# Substitutions in a minibinder against a LuxR-family regulatory protein

Target sequence: MGLKLPLSELDARIIESIAAGERTVHIANKVYLSRQGVEYHVSKLLQRLRVPNRPALIAKVYSMGILSVGTWPPEVCRERLD

Starting binder: DEEEEEFDDIISAFVKIVNASKDSEEIILALKGLLQELAGKDNAKDLLSDKTKKELKKVLKKKSKSKNKKIAKIARKVLARIQ

In silico complex, binder last:
Amino acid sequence: MGLKLPLSELDARIIESIAAGERTVHIANKVYLSRQGVEYHVSKLLQRLRVPNRPALIAKVYSMGILSVGTWPPEVCRERLD
Amino acid sequence: DEEEEEFDDIISAFVKIVNASKDSEEIILALKGLLQELAGKDNAKDLLSDKTKKELKKVLKKKSKSKNKKIAKIARKVLARIQ
Repeated sequence: MGLKLPLSELDARIIESIAAGERTVHIANKVYLSRQGVEYHVSKLLQRLRVPNRPALIAKVYSMGILSVGTWPPEVCRERLD
Repeated sequence: DEEEEEFDDIISAFVKIVNASKDSEEIILALKGLLQELAGKDNAKDLLSDKTKKELKKVLKKKSKSKNKKIAKIARKVLARIQ
């Protein structure tokens, strides 16, 4: 049983998109936010997971089991959502 | 686009986790993530900087000798993909 994080569905979609290599403009269109809005949510994710940047965020979420290895596109384990 | 993720930086981040972690499950997942990332790029080893490739090989050779059989097995698989 893995550790639960207080991640919203919006957080999960952003994490999946970043791990898939999607650019911020495409993420913003998908989630109906501005690019600045996406950057705000990414900065909050970085803070909460205590990682310095998006590459470290990707590595961390896989290493914590938040993203499942073996699926493409990347999928957040929905049991980890709040 | 300045927001693009660099493959080299992603691999380097995984290496740092594998190297620093004391949690076997975290190491296993990081190695599985490394395997997935490297398998997802044609010519992946050619995309890595010399520094990242050296650090990756060093940590994988160490983990290939781990007493944890799962860690050792996955580390050998990853090492094979970059040699």

The target was a LuxR-family regulatory protein from Actinomycetes, possibly a single domain, and the binder had 83 residues. The site centred on a target helix carrying P55, A56, I58, A59, K60, Y62 and S63, followed by a loop containing V69 and G70. Binder helix 1 covered the largely nonpolar stretch from P55 to S63, while helix 2 reached K60, Y62, S63 and the loop.

All structures and effects were computed, with none measured by experiment. Each candidate was made from, and compared with, the working design, meaning the best design up to that point.

## 1. I10→H

Binder I10, in helix 1, lay against target P55 and I58. With I10→H, predicted binding was much weaker, and the substitution was dropped. The complex could not be modelled reliably, but a polar imidazole was probably a poor replacement for an aliphatic side chain on this nonpolar patch.

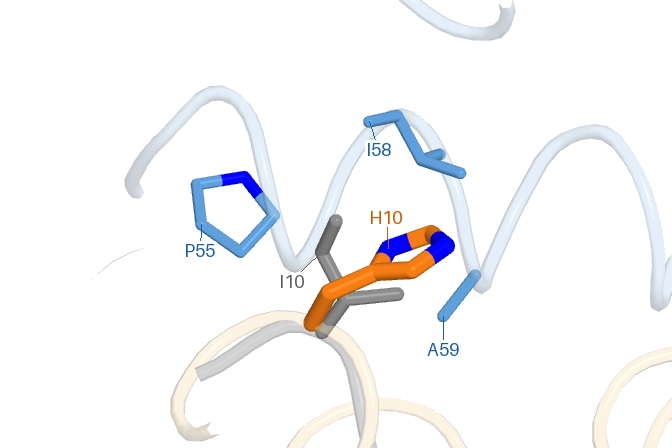
I10→H overlaid on the earlier pose near target P55, I58 and A59, with the old side chain gray, the new one orange and target residues blue. Here and below, any dashes link polar atoms that lie close in one sampled model; the text goes by what most predictions agree on, which may be fewer bonds.

## 2. L29→I and Q36→R

In binder helix 2, L29 touched target S63, while Q36 contacted V69 and hydrogen-bonded to Y62 and the G70 backbone. The candidate was predicted to bind far more weakly and was discarded. No dependable binding geometry emerged. Arginine may have been too long for the glutamine's hydrogen bonds, or branched isoleucine may have fitted poorly; the effects could not be separated.

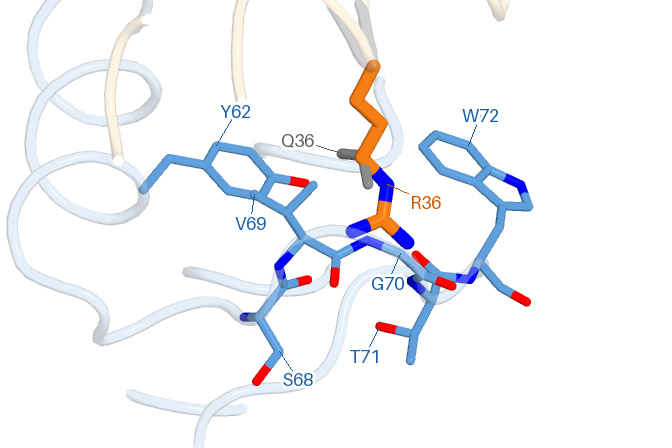
Q36→R superimposed on the earlier pose beside target Y62 and the S68–W72 loop.

## 3. E4→W and E5→L

Neither binder glutamate, early in helix 1, had a persistent target contact. Replacing both left predicted binding about the same, and the working design stood. W4 found no lasting partner, whereas L5 met target R54 and P55. This added nonpolar contact was perhaps too peripheral to matter.

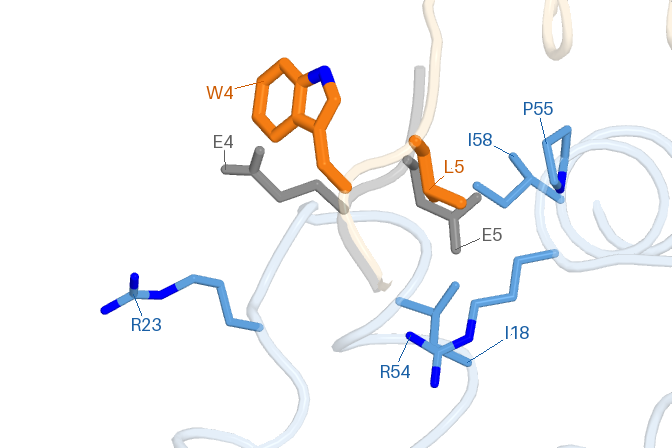
E4→W and E5→L with target I18, R23, R54, P55 and I58.

## 4. A13→G and F14→Y

Binder A13 rested on target A56, and F14 on A59 and Y62. A large loss of affinity was predicted, so neither substitution was kept. The binder could not be placed with confidence. Glycine may have loosened helix 1, or the tyrosine hydroxyl may have been buried without a partner.

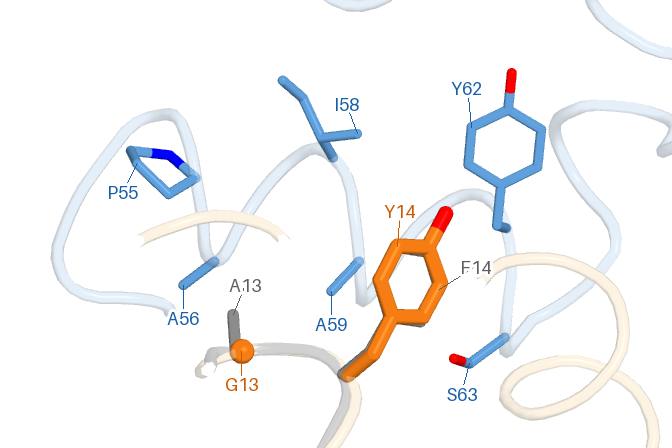
A13→G and F14→Y overlaid on the earlier pose near target A56, A59, Y62 and S63.

## 5. L29→R

Binder L29, whose contact was with target S63, was now changed alone. The candidate was predicted to bind more tightly and became the working design. R29 hydrogen-bonded to the S63 backbone and lay along S63, M64 and G65. Its length and hydrogen-bond donors probably suited the end of the target helix, where backbone carbonyls tend to be exposed, and apparently outweighed the nearby like charge of target R80.

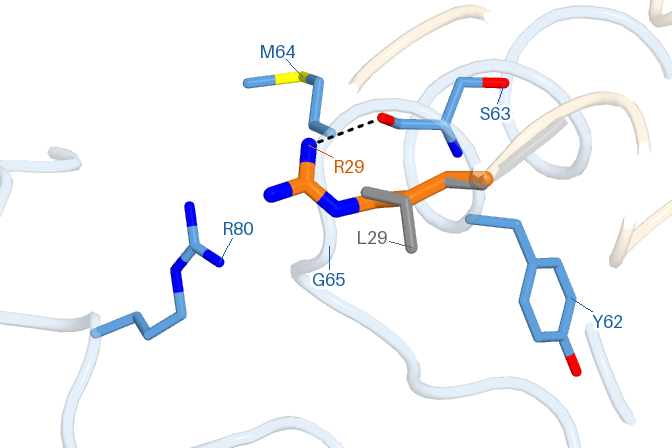
L29→R with target Y62, S63, M64, G65 and R80.

## 6. Q36→H

Binder Q36 linked target Y62 and the G70 backbone through hydrogen bonds and also touched V69. The histidine variant was predicted to bind more weakly, and glutamine was retained. H36 kept the V69 contact but formed neither hydrogen bond, and binder K32 lost its own contact with V69. The rigid ring probably could not position its polar atoms as the flexible amide had.

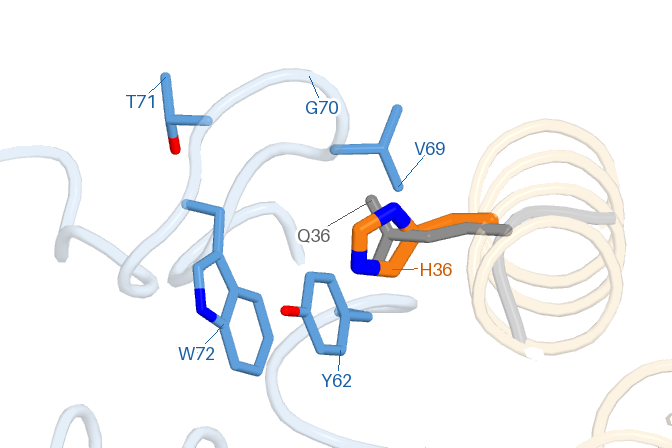
Q36→H with target Y62, V69, G70, T71 and W72.

## 7. E2→K and A30→M

Binder E2 only grazed target R23, and A30, in helix 2, only grazed S63. Predicted affinity was essentially unchanged, and the pair was not adopted.

K2 had no stable contact, while M30 reached target A59, Y62 and S63 and the binder moved. Binder E6 gained a salt bridge with R54, and Q36 a hydrogen bond to the S68 backbone. However, A13 left A56, R29 no longer rested against S63, and the salt bridge from binder E26 to target K60 broke. Gains and losses appeared to cancel.

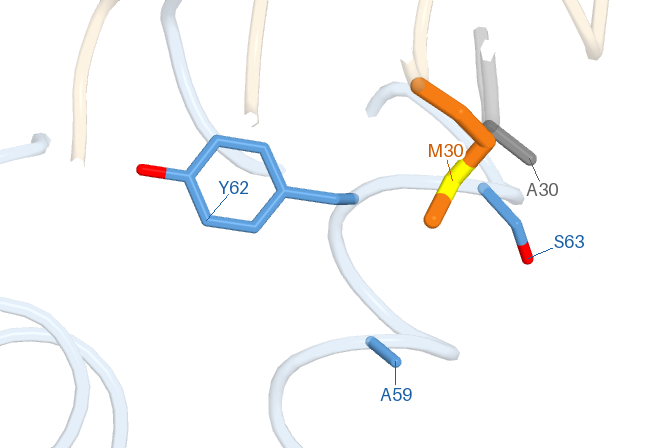
A30→M with target A59, Y62 and S63.

## 8. E3→R

Binder E3, near the start of helix 1, made no sustained contact with the target. Arginine was predicted to bind about as tightly and was not carried forward. R3 hydrogen-bonded to the target A19 backbone and touched G21, and binder E6 met P55. Such contacts may have added little because helix ends are often mobile and solvent-exposed.

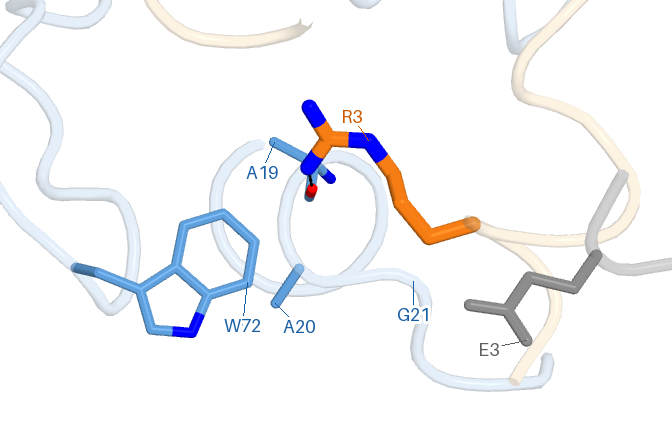
E3→R near target A19, A20, G21 and W72, with the old binder overlaid on the new pose.

## 9. I10→M and A13→I

In helix 1, binder I10 covered target P55 and I58, and A13 faced A56. Predicted binding weakened sharply, leaving the working design in place. M10 kept P55 but lost I58, while I13 touched both A56 and A59. The binder repositioned, with E6 reaching P55 and E26 losing its salt bridge to K60. Poorer packing at position 10, extra bulk at 13, or both could have been responsible.

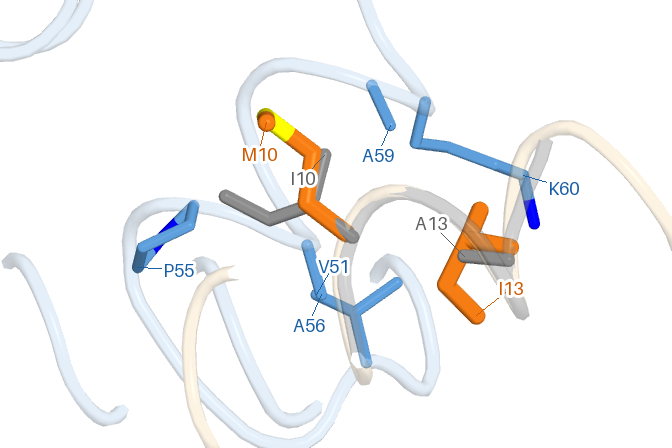
I10→M and A13→I near target P55, A56, A59 and K60, with the old binder overlaid on the new pose.

## 10. I17→D

Binder I17, further along helix 1, sat against target A59, K60 and S63. The aspartate variant was predicted to bind much more weakly and was set aside. No reliable complex was obtained. Despite the neighbouring K60, the change probably removed nonpolar packing and put a carboxylate where shedding water was costly.

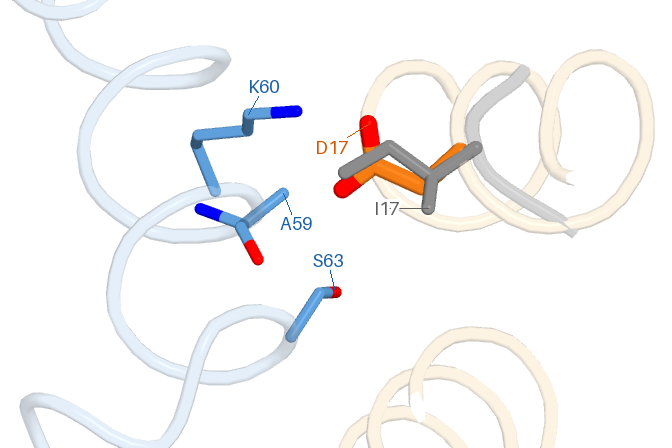
I17→D superimposed on the earlier pose beside target A59, K60 and S63.

## 11. E37→Y

Binder E37, in helix 2, had no consistent target partner in the working design. Tyrosine made little difference to predicted binding and was not kept. Y37 lay against target I58 and Y62 and hydrogen-bonded to the A19 backbone, while binder Q36 reached W72. Loss of the A13–A56 contact and the E26–K60 salt bridge may have offset these additions.

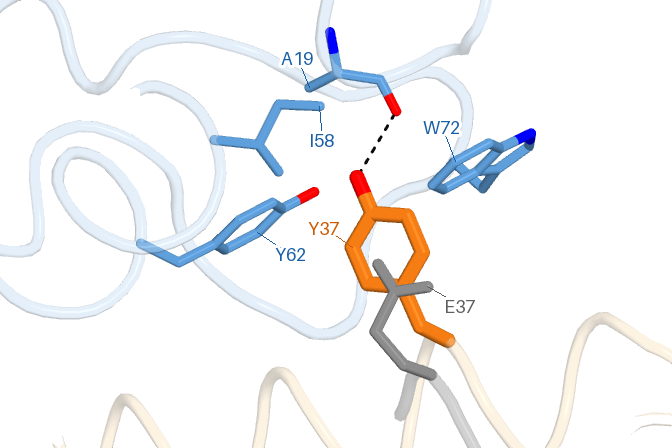
E37→Y with target A19, I58, Y62 and W72.

## 12. E2→P

Binder E2 made only marginal contact with target R23. Modelled affinity stayed about level, and the working design was unchanged. P2 had no lasting target contact. Proline was probably tolerated because the first turn of a helix does not need its backbone NH for helical hydrogen bonding.

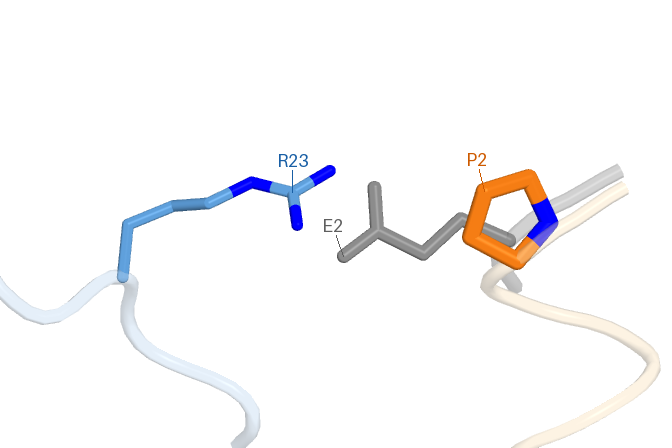
E2→P with target R23.

## 13. E26→V

Binder E26, in helix 2, formed a salt bridge with target K60 and touched S63. The candidate was predicted to bind about as well as the working design, which was retained. V26 merely brushed S63 and could not form the salt bridge. That ion pair therefore seemed to contribute little, as is common where water competes for the charges.

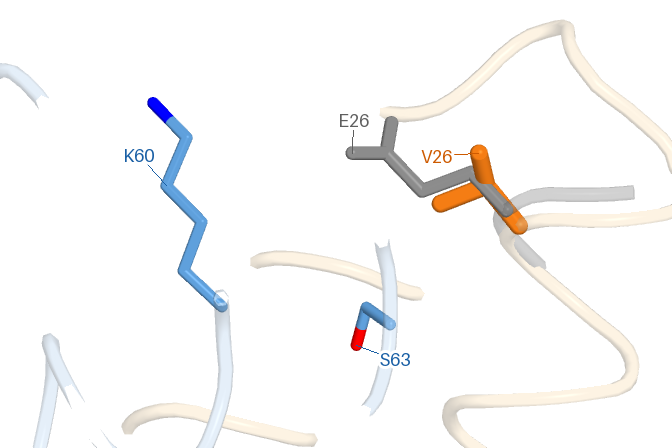
E26→V with target K60 and S63.

## 14. F14→L and K41→T

Binder F14 contacted target A59 and Y62, while K41, in a loop, had no steady partner. Tighter binding was predicted, and both substitutions entered the working design.

L14 kept the A59 and Y62 contacts, and T41 lightly touched W72. Binder E3 formed a salt bridge with target R23 and E6 met R54, while the A13–A56 contact and E26–K60 salt bridge disappeared. The smaller leucine may have let helix 1 settle differently, or threonine may have suited the approach to W72. Neither was tested alone, so neither could be credited.

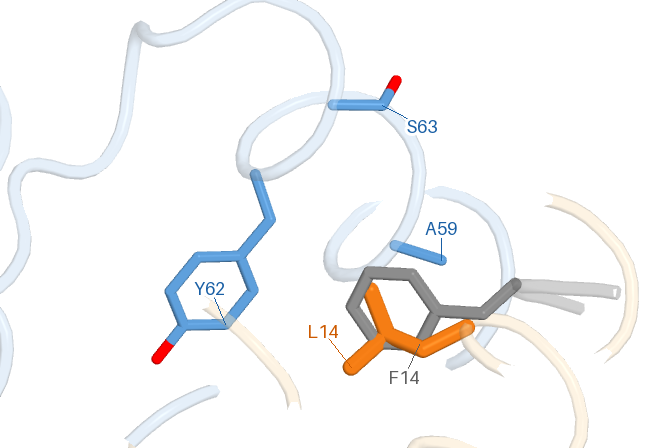
F14→L with target A59, Y62 and S63.

## 15. R29→L and E37→F

Binder R29 hydrogen-bonded to the target S63 backbone and touched S63 and M64. In the current working design, E37 hydrogen-bonded to Y62 and lay against Y62 and W72. This candidate was predicted to bind far more weakly and was rejected.

L29 touched S63 and G65, and F37 touched A19, I58, Y62 and W72, but neither side chain could hydrogen-bond. Binder Q36 gained packing against Y62 and exchanged its backbone partner G70 for T71. Nonpolar contact apparently failed to replace the lost polar interactions. Candidate 5 implicated the return to leucine, while the share due to F37 remained unknown.

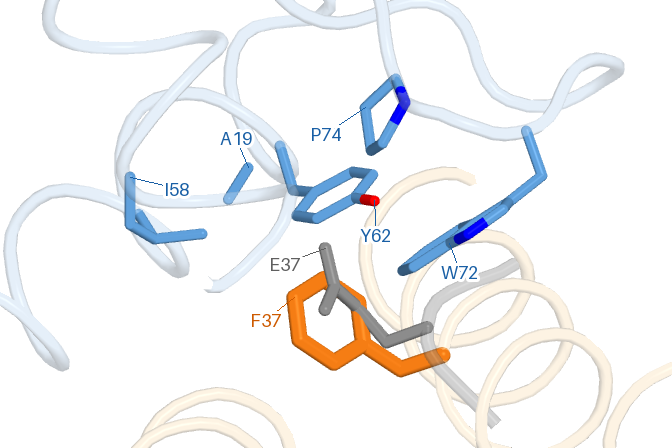
E37→F with target A19, I58, Y62, W72 and P74.

## 16. G33→D

Binder G33, in helix 2, lay just within reach of target Y62 and V69. Aspartate caused a large drop in predicted affinity, and glycine stayed. The modelled placement was unreliable, but a charged side chain probably had too little room and too little access to water at this close approach.

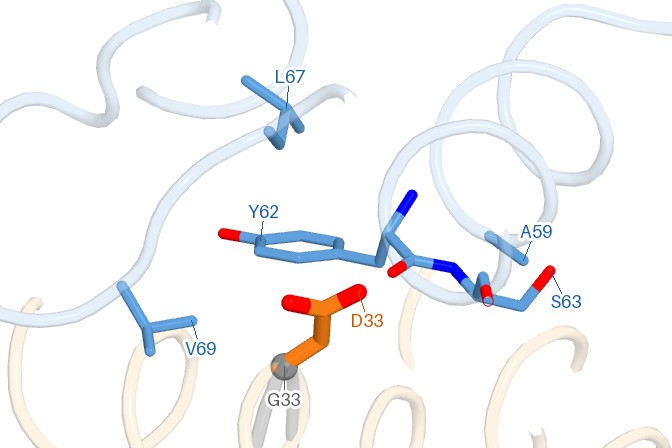
G33→D overlaid on the earlier pose near target A59, Y62, S63, L67 and V69.

## 17. D9→G and G33→L

Binder D9 rested against target P55, and G33 skimmed Y62 and V69. Much weaker binding was predicted, and the pair was not taken forward.

G9 scarcely reached P55, while L33 contacted Y62 and V69 and the binder shifted. The A13–A56, I17–K60 and E26–K60 interactions returned, but binder E3 and E6 lost target R23 and R54. Together with candidate 16, this suggested limited space at position 33, although glycine at 9 may also have weakened helix 1 and its packing.

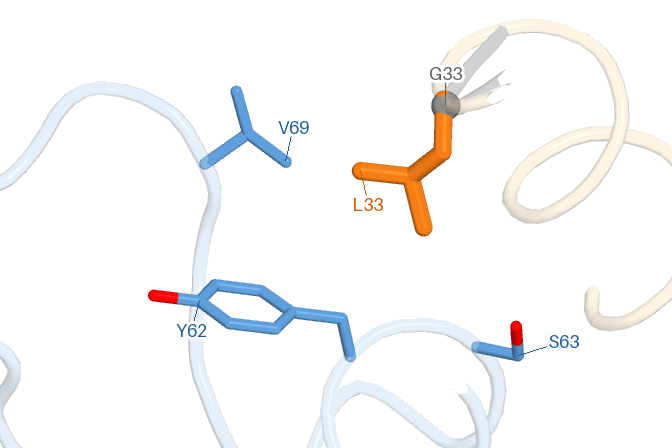
G33→L near target Y62, S63 and V69, with the old binder overlaid on the new pose.

## Final design and requirements of the target

The best design was candidate 14, which carried F14→L, L29→R and K41→T. It had a confidently modelled interface and was predicted to bind more tightly than the starting binder.

Final binder: DEEEEEFDDIISALVKIVNASKDSEEIIRALKGLLQELAGTDNAKDLLSDKTKKELKKVLKKKSKSKNKKIAKIARKVLARIQ

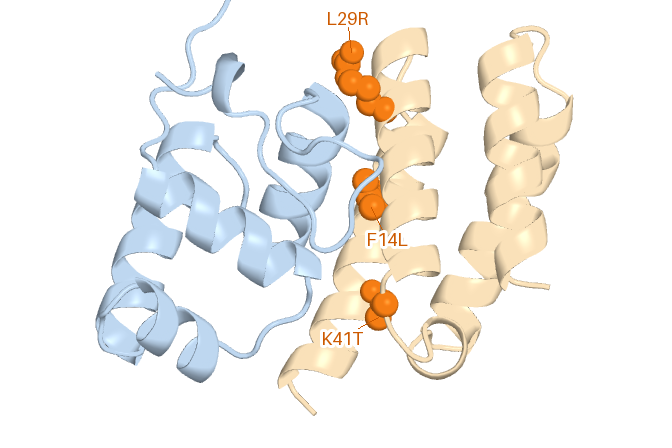
The whole final complex, with the target pale blue, the binder pale orange and side chains that differ from the start as orange spheres.

On binder helix 1, the predictions favored nonpolar side chains against the target helix: I10 on P55 and I58, L14 on A59 and Y62, and I17 on A59 and S63. At the rim, E3 and E6 formed salt bridges with target R23 and R54, though their individual value was not established.

On helix 2, they favored flexible polar side chains. R29 bonded to the S63 backbone, and Q36 to Y62 and the S68 and G70 backbone. E37 also hydrogen-bonded to Y62, and the G40 backbone to W72. Glycine was preferred at position 33, facing Y62 and V69. Positions 2 to 5 and 26 tolerated the changes tried, and extra contacts alone did not ensure tighter predicted binding.

The predictions argued against polar or charged residues at 10 and 17, histidine at 36, leucine in place of R29, and aspartate or probably other added bulk at 33. Less certainly, because they came from paired substitutions, they also disfavored glycine at 9 or 13, isoleucine at 13 and tyrosine at 14.